We begin with a nanobody of 123 residues, docked against the protein component of ribonuclease P from a bacterium of the Terrabacteria group. Every structure and outcome here is a computed prediction, with no laboratory measurement behind it.

The target sequence is: MKKEYRVRKHREFDRIIHAGAKVKTPHYTIYVEKAEGQPHARIGLAVSKKNGNAVTRVRIKRQVRAMVSRHFDGKPRLNLIIVIRPSFSPSQKQGNEEELAKALAQIKDTAIE

The starting nanobody is: QVQLVESGGGLVQAGGSLRLSCAASGRTFSNLAMGWFRQAPGKERESVAAISWIGGRTHYADSVKGRFTISRDNSKNTVYLQMNSLKPEDTAVYYCAASRQVSLYSESDYDYWGQGTQVTVSS

Predicted structure:
Amino acid sequence: MKKEYRVRKHREFDRIIHAGAKVKTPHYTIYVEKAEGQPHARIGLAVSKKNGNAVTRVRIKRQVRAMVSRHFDGKPRLNLIIVIRPSFSPSQKQGNEEELAKALAQIKDTAIE
Amino acid sequence: QVQLVESGGGLVQAGGSLRLSCAASGRTFSNLAMGWFRQAPGKERESVAAISWIGGRTHYADSVKGRFTISRDNSKNTVYLQMNSLKPEDTAVYYCAASRQVSLYSESDYDYWGQGTQVTVSS
Repeated sequence: MKKEYRVRKHREFDRIIHAGAKVKTPHYTIYVEKAEGQPHARIGLAVSKKNGNAVTRVRIKRQVRAMVSRHFDGKPRLNLIIVIRPSFSPSQKQGNEEELAKALAQIKDTAIE
Repeated sequence: QVQLVESGGGLVQAGGSLRLSCAASGRTFSNLAMGWFRQAPGKERESVAAISWIGGRTHYADSVKGRFTISRDNSKNTVYLQMNSLKPEDTAVYYCAASRQVSLYSESDYDYWGQGTQVTVSS
């Protein structure tokens, strides 16, 4: 995922998680806000420290980024934070992807003006 | 914390119209999905209409489709329910409700509720 498509700053994570709209699923909570003044979406990932060490969390982020790229085209002017919950298991690839895809579709559908 | 205040209720003749308003304060309104519910005496509270957090998706109970319209004005932090062709069966206390969830298809999705406003439709 290109750097321009990422939410990177801690303050932005905190703002969006605190005040954004959300979709809650068994393994994810996705927070979203309208992104004024930017041409496309930006997406941040947060992985619980309960999922493992830093290497494991990087692996989880990489897997989820790949799923996001397959199911979210990045064109909506939205900021998303995908919080990957402690119950997430990277071995459940098909179920994790179906769950994420459904949540992302709901966000896109409800973001229509 | 979100506070919701309904207004616009009252007594109206069958076939008439009313517009309910719900002013929201506290949290960023544009990040809230909104809905209207009603409860008639002796009945369970039921969903009437809902609007997504952006405003592009709306849903209505079958009993009000074509007669009621939900809308929102994010610049005024207000959601509206335009009620036309009112029937005595529409008599109820109407509640405004809100959620951080992007859409409101389930009753359990609503986090915040107004105090309600009475609508009475006489025959």

Numbering runs sequentially along each chain, rather than by an antibody scheme. The nanobody's CDR3 lies along the target strand from Ala21 to Val23, and its CDR1 touches Ala19 and Gly20, where the preceding helix ends. CDR2 covers the target's C-terminal end, with the binder's Trp53 reaching between the strands and Thr110 of the last helix.

The first step, R100D in CDR3, is predicted to be severely damaging. The binder's Arg100 hydrogen-bonds to the backbone of target Ile17, His18 and Gly20, packs against Ala19 and Lys22, and pairs main chains with Lys22. With aspartate, no reliable pose emerges. A helix end exposes carbonyl oxygens, which plausibly welcome a long hydrogen-bond donor and repel a short acid.

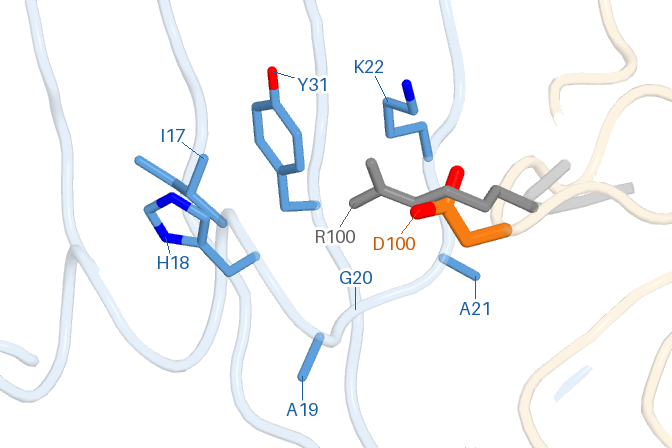
R100D near target Ile17 to Lys22, with the old side chain in gray, the new one in orange and target residues in blue. Only one of the repeated predictions is pictured each time, with dashes for its possible hydrogen bonds; some don't hold up in repeat predictions, and the text doesn't count them.

Next comes R57K in CDR2, which is predicted to be tolerated. Arginine forms a salt bridge with the target's Asp109. Lysine gives that up but rests against Asp109 and Thr110, while the binder's Trp53 picks up target Ala111. The bridge seems dispensable, or else the new packing compensates. We keep the starting design as the baseline, the best design so far.

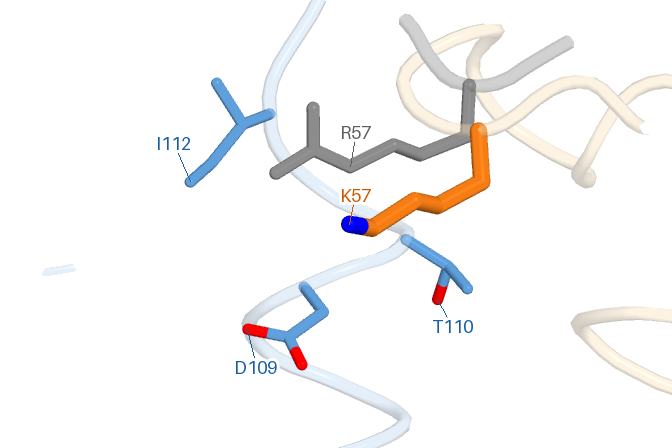
R57K beside target Asp109, Thr110 and Ile112.

With V102N in CDR3, computed binding goes down sharply. Valine nestles among target Ala21, Lys22, Val23, Gln106 and Thr110, and its backbone hydrogen-bonds to that of Lys22. The asparagine variant has no dependable pose. The likely problem is a polar amide in a niche suited to a small hydrocarbon.

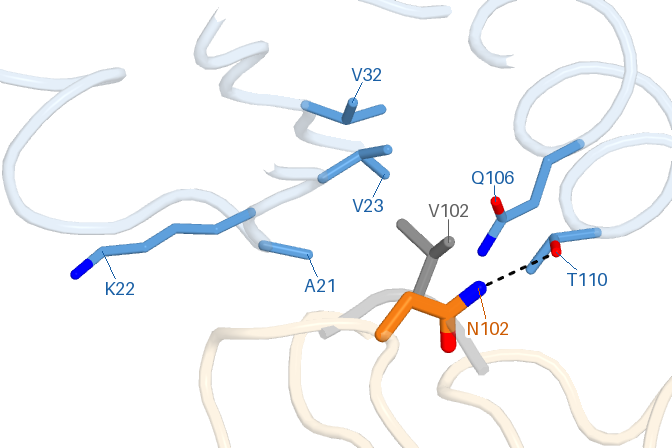
V102N among target Ala21, Lys22, Val23, Gln106 and Thr110.

One position along, S103D is computed to be favorable. Serine only grazes target Gln106 and Thr110, whereas aspartate packs against Thr110. The binder's Arg57 also shifts its packing from target Asp109 to Thr110. A closer fit around that threonine may explain the gain, and Asp103 enters the baseline.

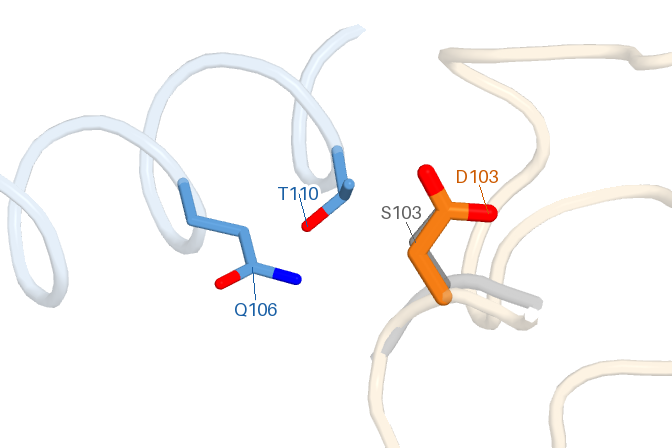
S103D beside target Gln106 and Thr110.

Back at position 100, R100I is predicted to be very damaging. Arginine's hold on the backbone of target Ile17, His18 and Gly20 gives way to an uncertain pose. Isoleucine offers a greasy surface but no side-chain donor, so it presumably leaves those carbonyls unsatisfied.

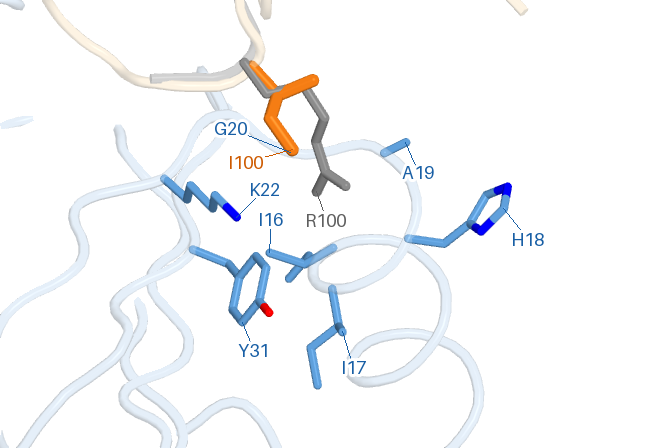
R100I near target Ile16 to Gly20 and Lys22.

In CDR1, N31F is computed to be strongly unfavorable. The binder's asparagine hydrogen-bonds to the backbone of target Ala19 and sits against Gly20. With phenylalanine, the complex cannot be placed reliably. The ring cannot make that bond and may be too bulky for so close an approach.

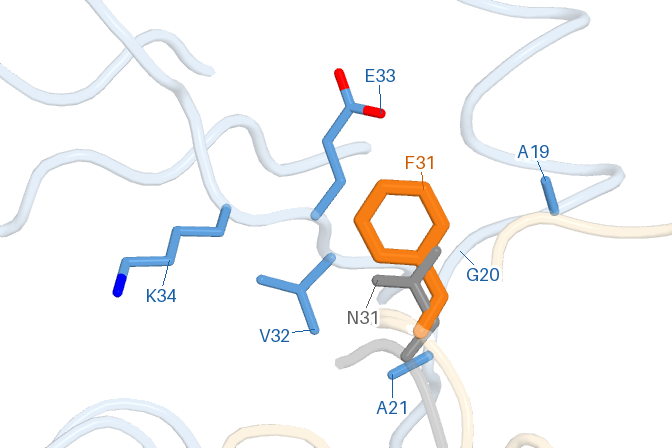
N31F near target Ala19 to Ala21 and Val32 to Lys34.

Now take I54G in CDR2, where computed binding goes up. Isoleucine lies against target Lys34, Ala111 and Glu113. Without that side chain, the binder's Gly54 and Gly55 make main-chain hydrogen bonds to target Thr110, Ser52 bonds to the same backbone, and Trp53 reaches Lys34. The binder's Gly56 loses its bond to target Ile112. Glycine's flexibility apparently lets the loop wrap the helix end, a worthwhile trade for the lost packing. Gly54 joins Asp103 in the baseline.

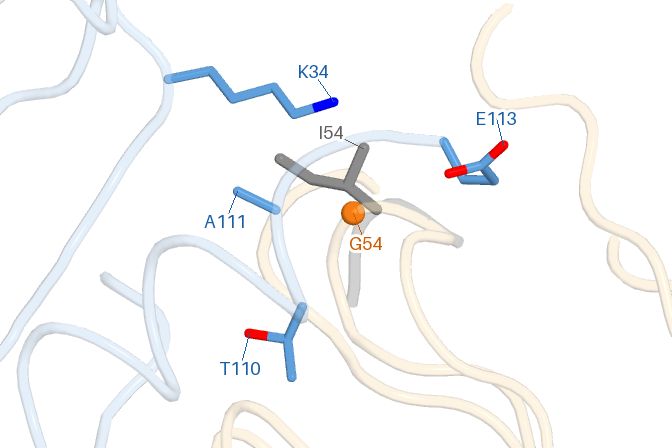
I54G beside target Lys34, Thr110, Ala111 and Glu113.

The substitution Y105W in CDR3 is predicted to be tolerated. Tyrosine just brushes target Gln106, and tryptophan finds no lasting contact, although the binder's Gln101 now packs against target Lys22. The larger ring seems to have little to do at this rim, and the baseline stands.

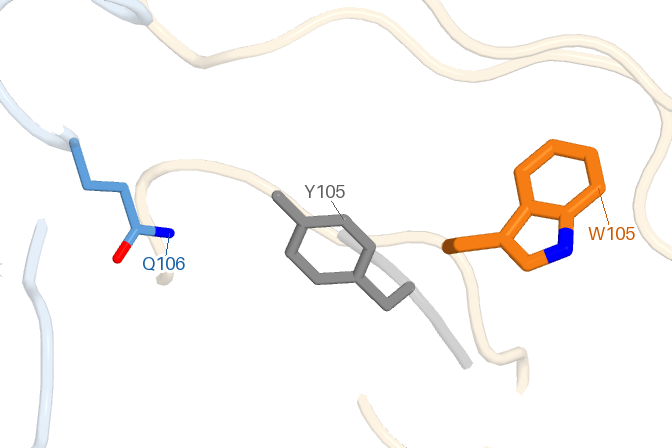
Y105W near target Gln106.

The next step combines G56F, Q101L and D103L, and computed binding goes down. In the binder, Phe56 trades glycine's backbone bond to target Thr110 for packing on Ala111, Ile112 and Glu113. Leu101 leans on target Lys22, which glutamine hardly reached, and Leu103 touches Thr110 as aspartate did. Meanwhile the binder's Gly55 loses its bond to Thr110, and Trp53 loses target Leu78. The added hydrophobic contact may not repay the disturbed loop, but we cannot assign the loss to one substitution.

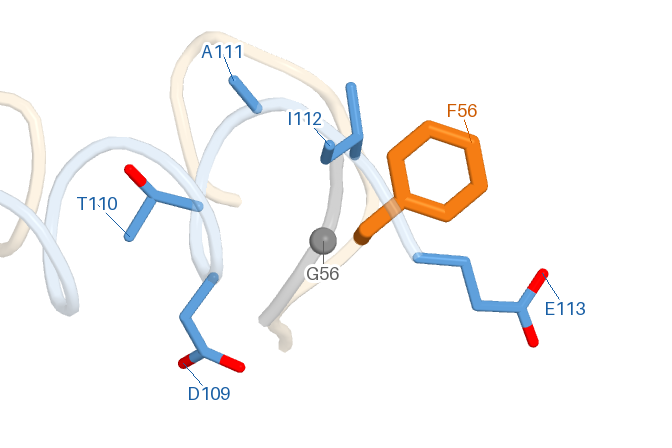
G56F beside target Asp109 to Glu113.

Together, N31G, W53N and G54S are predicted to be severely damaging. They remove the binder's Asn31 side chain from target Ala19 and Gly20, and the Trp53 ring from a broad surface including Ala21, Val32, Thr110 and Ala111. They also put serine where glycine bonds to the Thr110 backbone. No trustworthy pose remains. Losing the ring is a natural suspect, though its effect is not isolated.

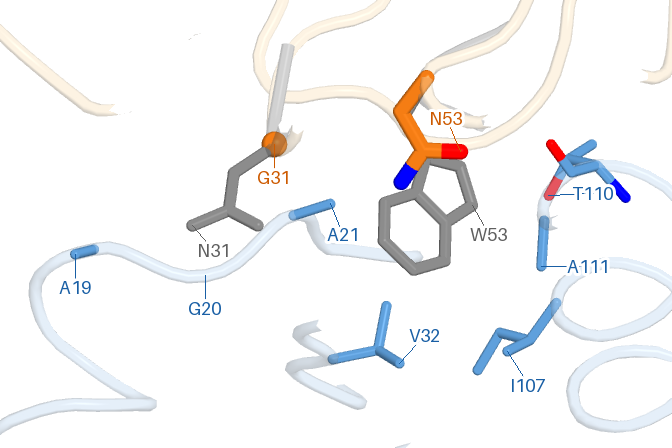
W53N and N31G, with the variant laid onto the earlier design's pose, near target Ala19 to Ala21, Val32, Thr110 and Ala111.

For S106D in CDR3, computed binding stays about level. Neither serine nor aspartate at this binder position keeps in touch with the target, so the new charge has no evident partner. The baseline is unchanged.

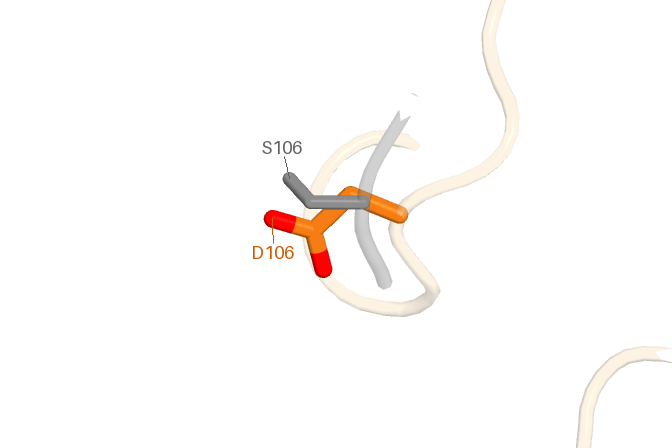
S106D, with no target residue close enough to be drawn.

Then D109E, at the nanobody's own Asp109 in CDR3, is predicted to be tolerated. The acid grows by a methylene, and neither version makes a persistent contact with the target. Again we keep the baseline.

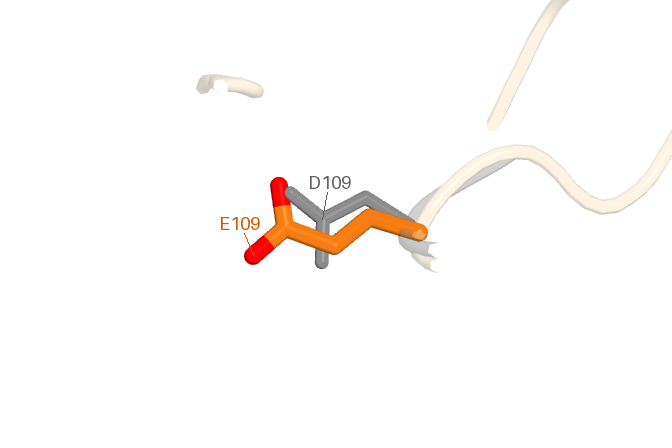
D109E, with no target residue near enough to show.

The substitution R100Q is computed to be unfavorable. Glutamine keeps the main-chain pairing with target Lys22 and a hydrogen bond to the His18 backbone. It loses arginine's bonds to Ile17 and Gly20 and the packing on Ala19 and Lys22. A shorter, neutral donor seems to do only part of the job.

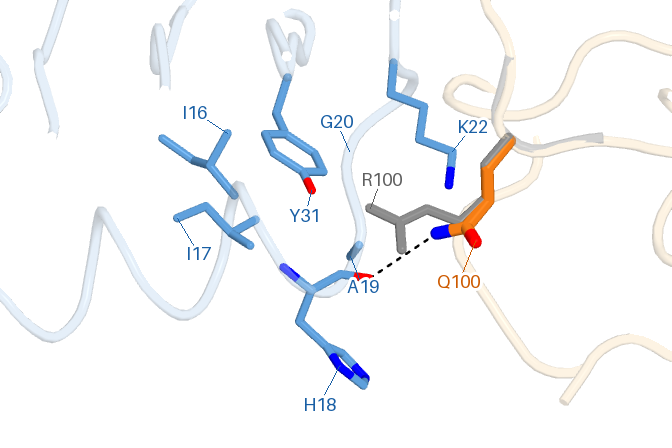
R100Q near target Ile16 to Gly20 and Lys22.

When Y105W, S106D and D109E are made together, the combination is predicted to be advantageous. Each alone made little difference, and none of the new side chains holds a steady contact with the target, so the contacts do not explain the gain. An effect on CDR3 shape or overall charge is possible, but speculative. All three are carried into the baseline.

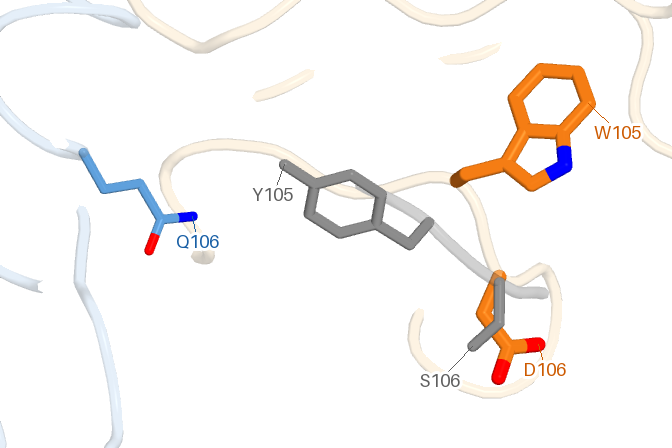
Y105W and S106D, shown with target Gln106.

With V102Q, computed binding goes down. Glutamine keeps the backbone bond to target Lys22 and still touches Ala21 and Val23, but loses valine's packing on Lys22, Gln106 and Thr110. The binder's Gly55 and Asp103 also let go of Thr110, and its Asn31 leaves Ala21. New bonds from binder Gly56 to target Ile112 and binder Glu109 to target Lys24 do not make up for this. As with asparagine, a polar side chain seems a poor fit between strand and helix.

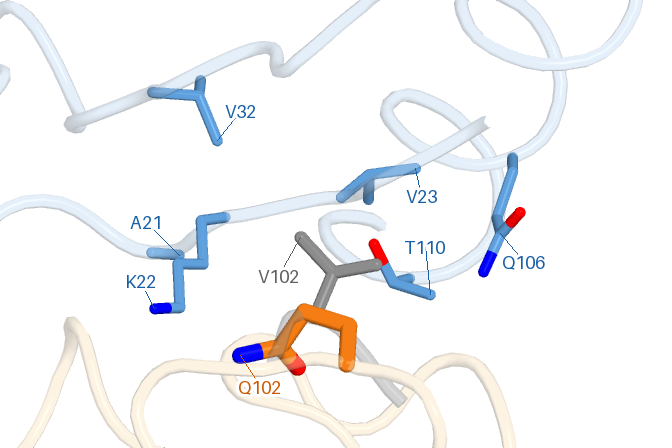
V102Q among target Ala21, Lys22, Val23, Gln106 and Thr110.

In CDR2, G56P is predicted to be damaging. Proline packs along target Thr110 to Glu113, but it lacks the amide hydrogen that glycine can offer the Thr110 backbone. That bond disappears, as does the one from the binder's Gly55. The same bonds went missing in the variant containing Phe56, which suggests that the loop's backbone fit matters more than extra packing.

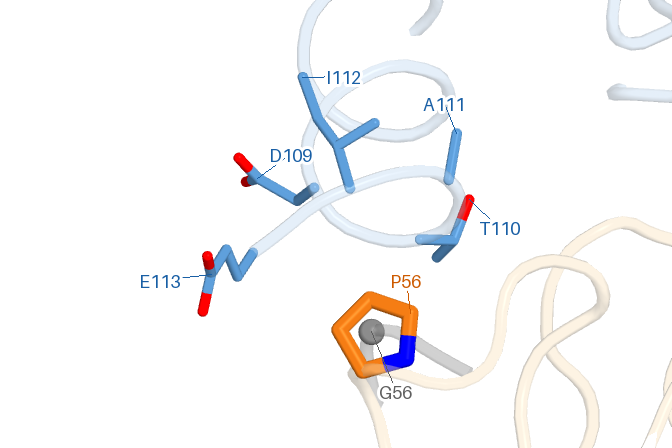
G56P beside target Asp109 to Glu113.

The substitution R100K is computed to be unfavorable. Lysine preserves the positive charge, yet only the main-chain pairing with target Lys22 survives. The bonds to Ile17, His18 and Gly20 are gone, along with the packing. Charge alone appears insufficient, and arginine's broad guanidinium group probably matters because it can serve several carbonyls at once.

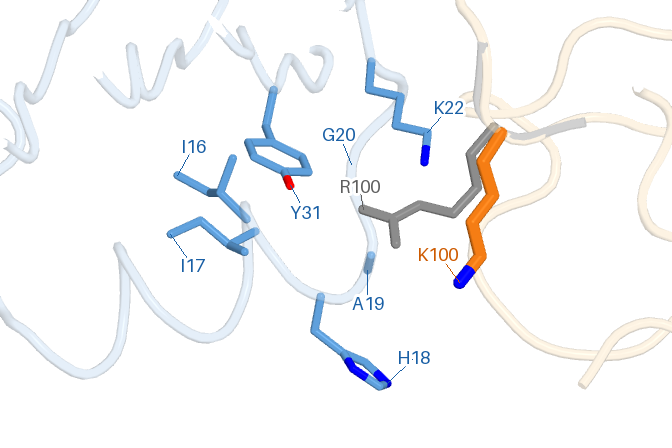
R100K near target Ile16 to Gly20 and Lys22.

The best design overall therefore carries I54G, S103D, Y105W, S106D and D109E. Its predicted binding is far better than that of the start, and its interface is modelled with confidence.

Its sequence is: QVQLVESGGGLVQAGGSLRLSCAASGRTFSNLAMGWFRQAPGKERESVAAISWGGGRTHYADSVKGRFTISRDNSKNTVYLQMNSLKPEDTAVYYCAASRQVDLWDESEYDYWGQGTQVTVSS

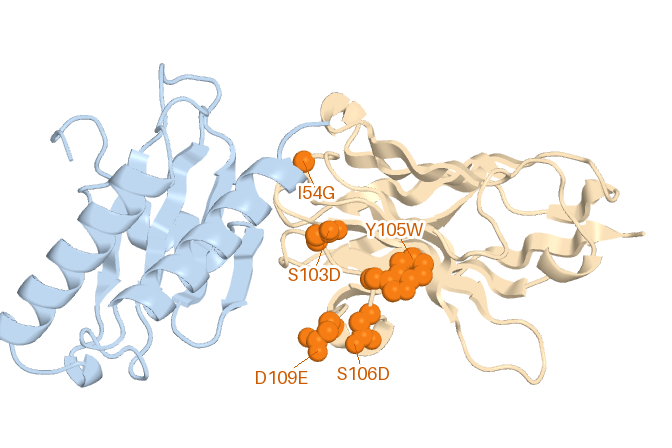
The whole final complex, with the target in pale blue, the binder in pale orange and the side chains that differ from the start as orange spheres.

So what does this target want? The predictions favor a binder that satisfies exposed backbone at two helix ends and fills the space between them. Around target Ile17 to Gly20, they favor arginine at binder position 100 over every replacement tried, with the small, polar Asn31 alongside. Around target Thr110, they favor a flexible run of glycines at binder positions 54 to 56, with Ser52 and Asp103 close by. In between, compact, hydrophobic Val102 pairs with the target strand, and Trp53 supplies a broad aromatic surface, although it is never changed on its own.

Binder position 57 accepts either arginine or lysine, and the peripheral Trp105, Asp106 and Glu109 are favored as a set. The predictions argue against polar amides at 102, a bulky ring at 31, replacing Arg100, and stiffening or crowding the glycine loop for extra packing at the cost of its backbone hydrogen bonds.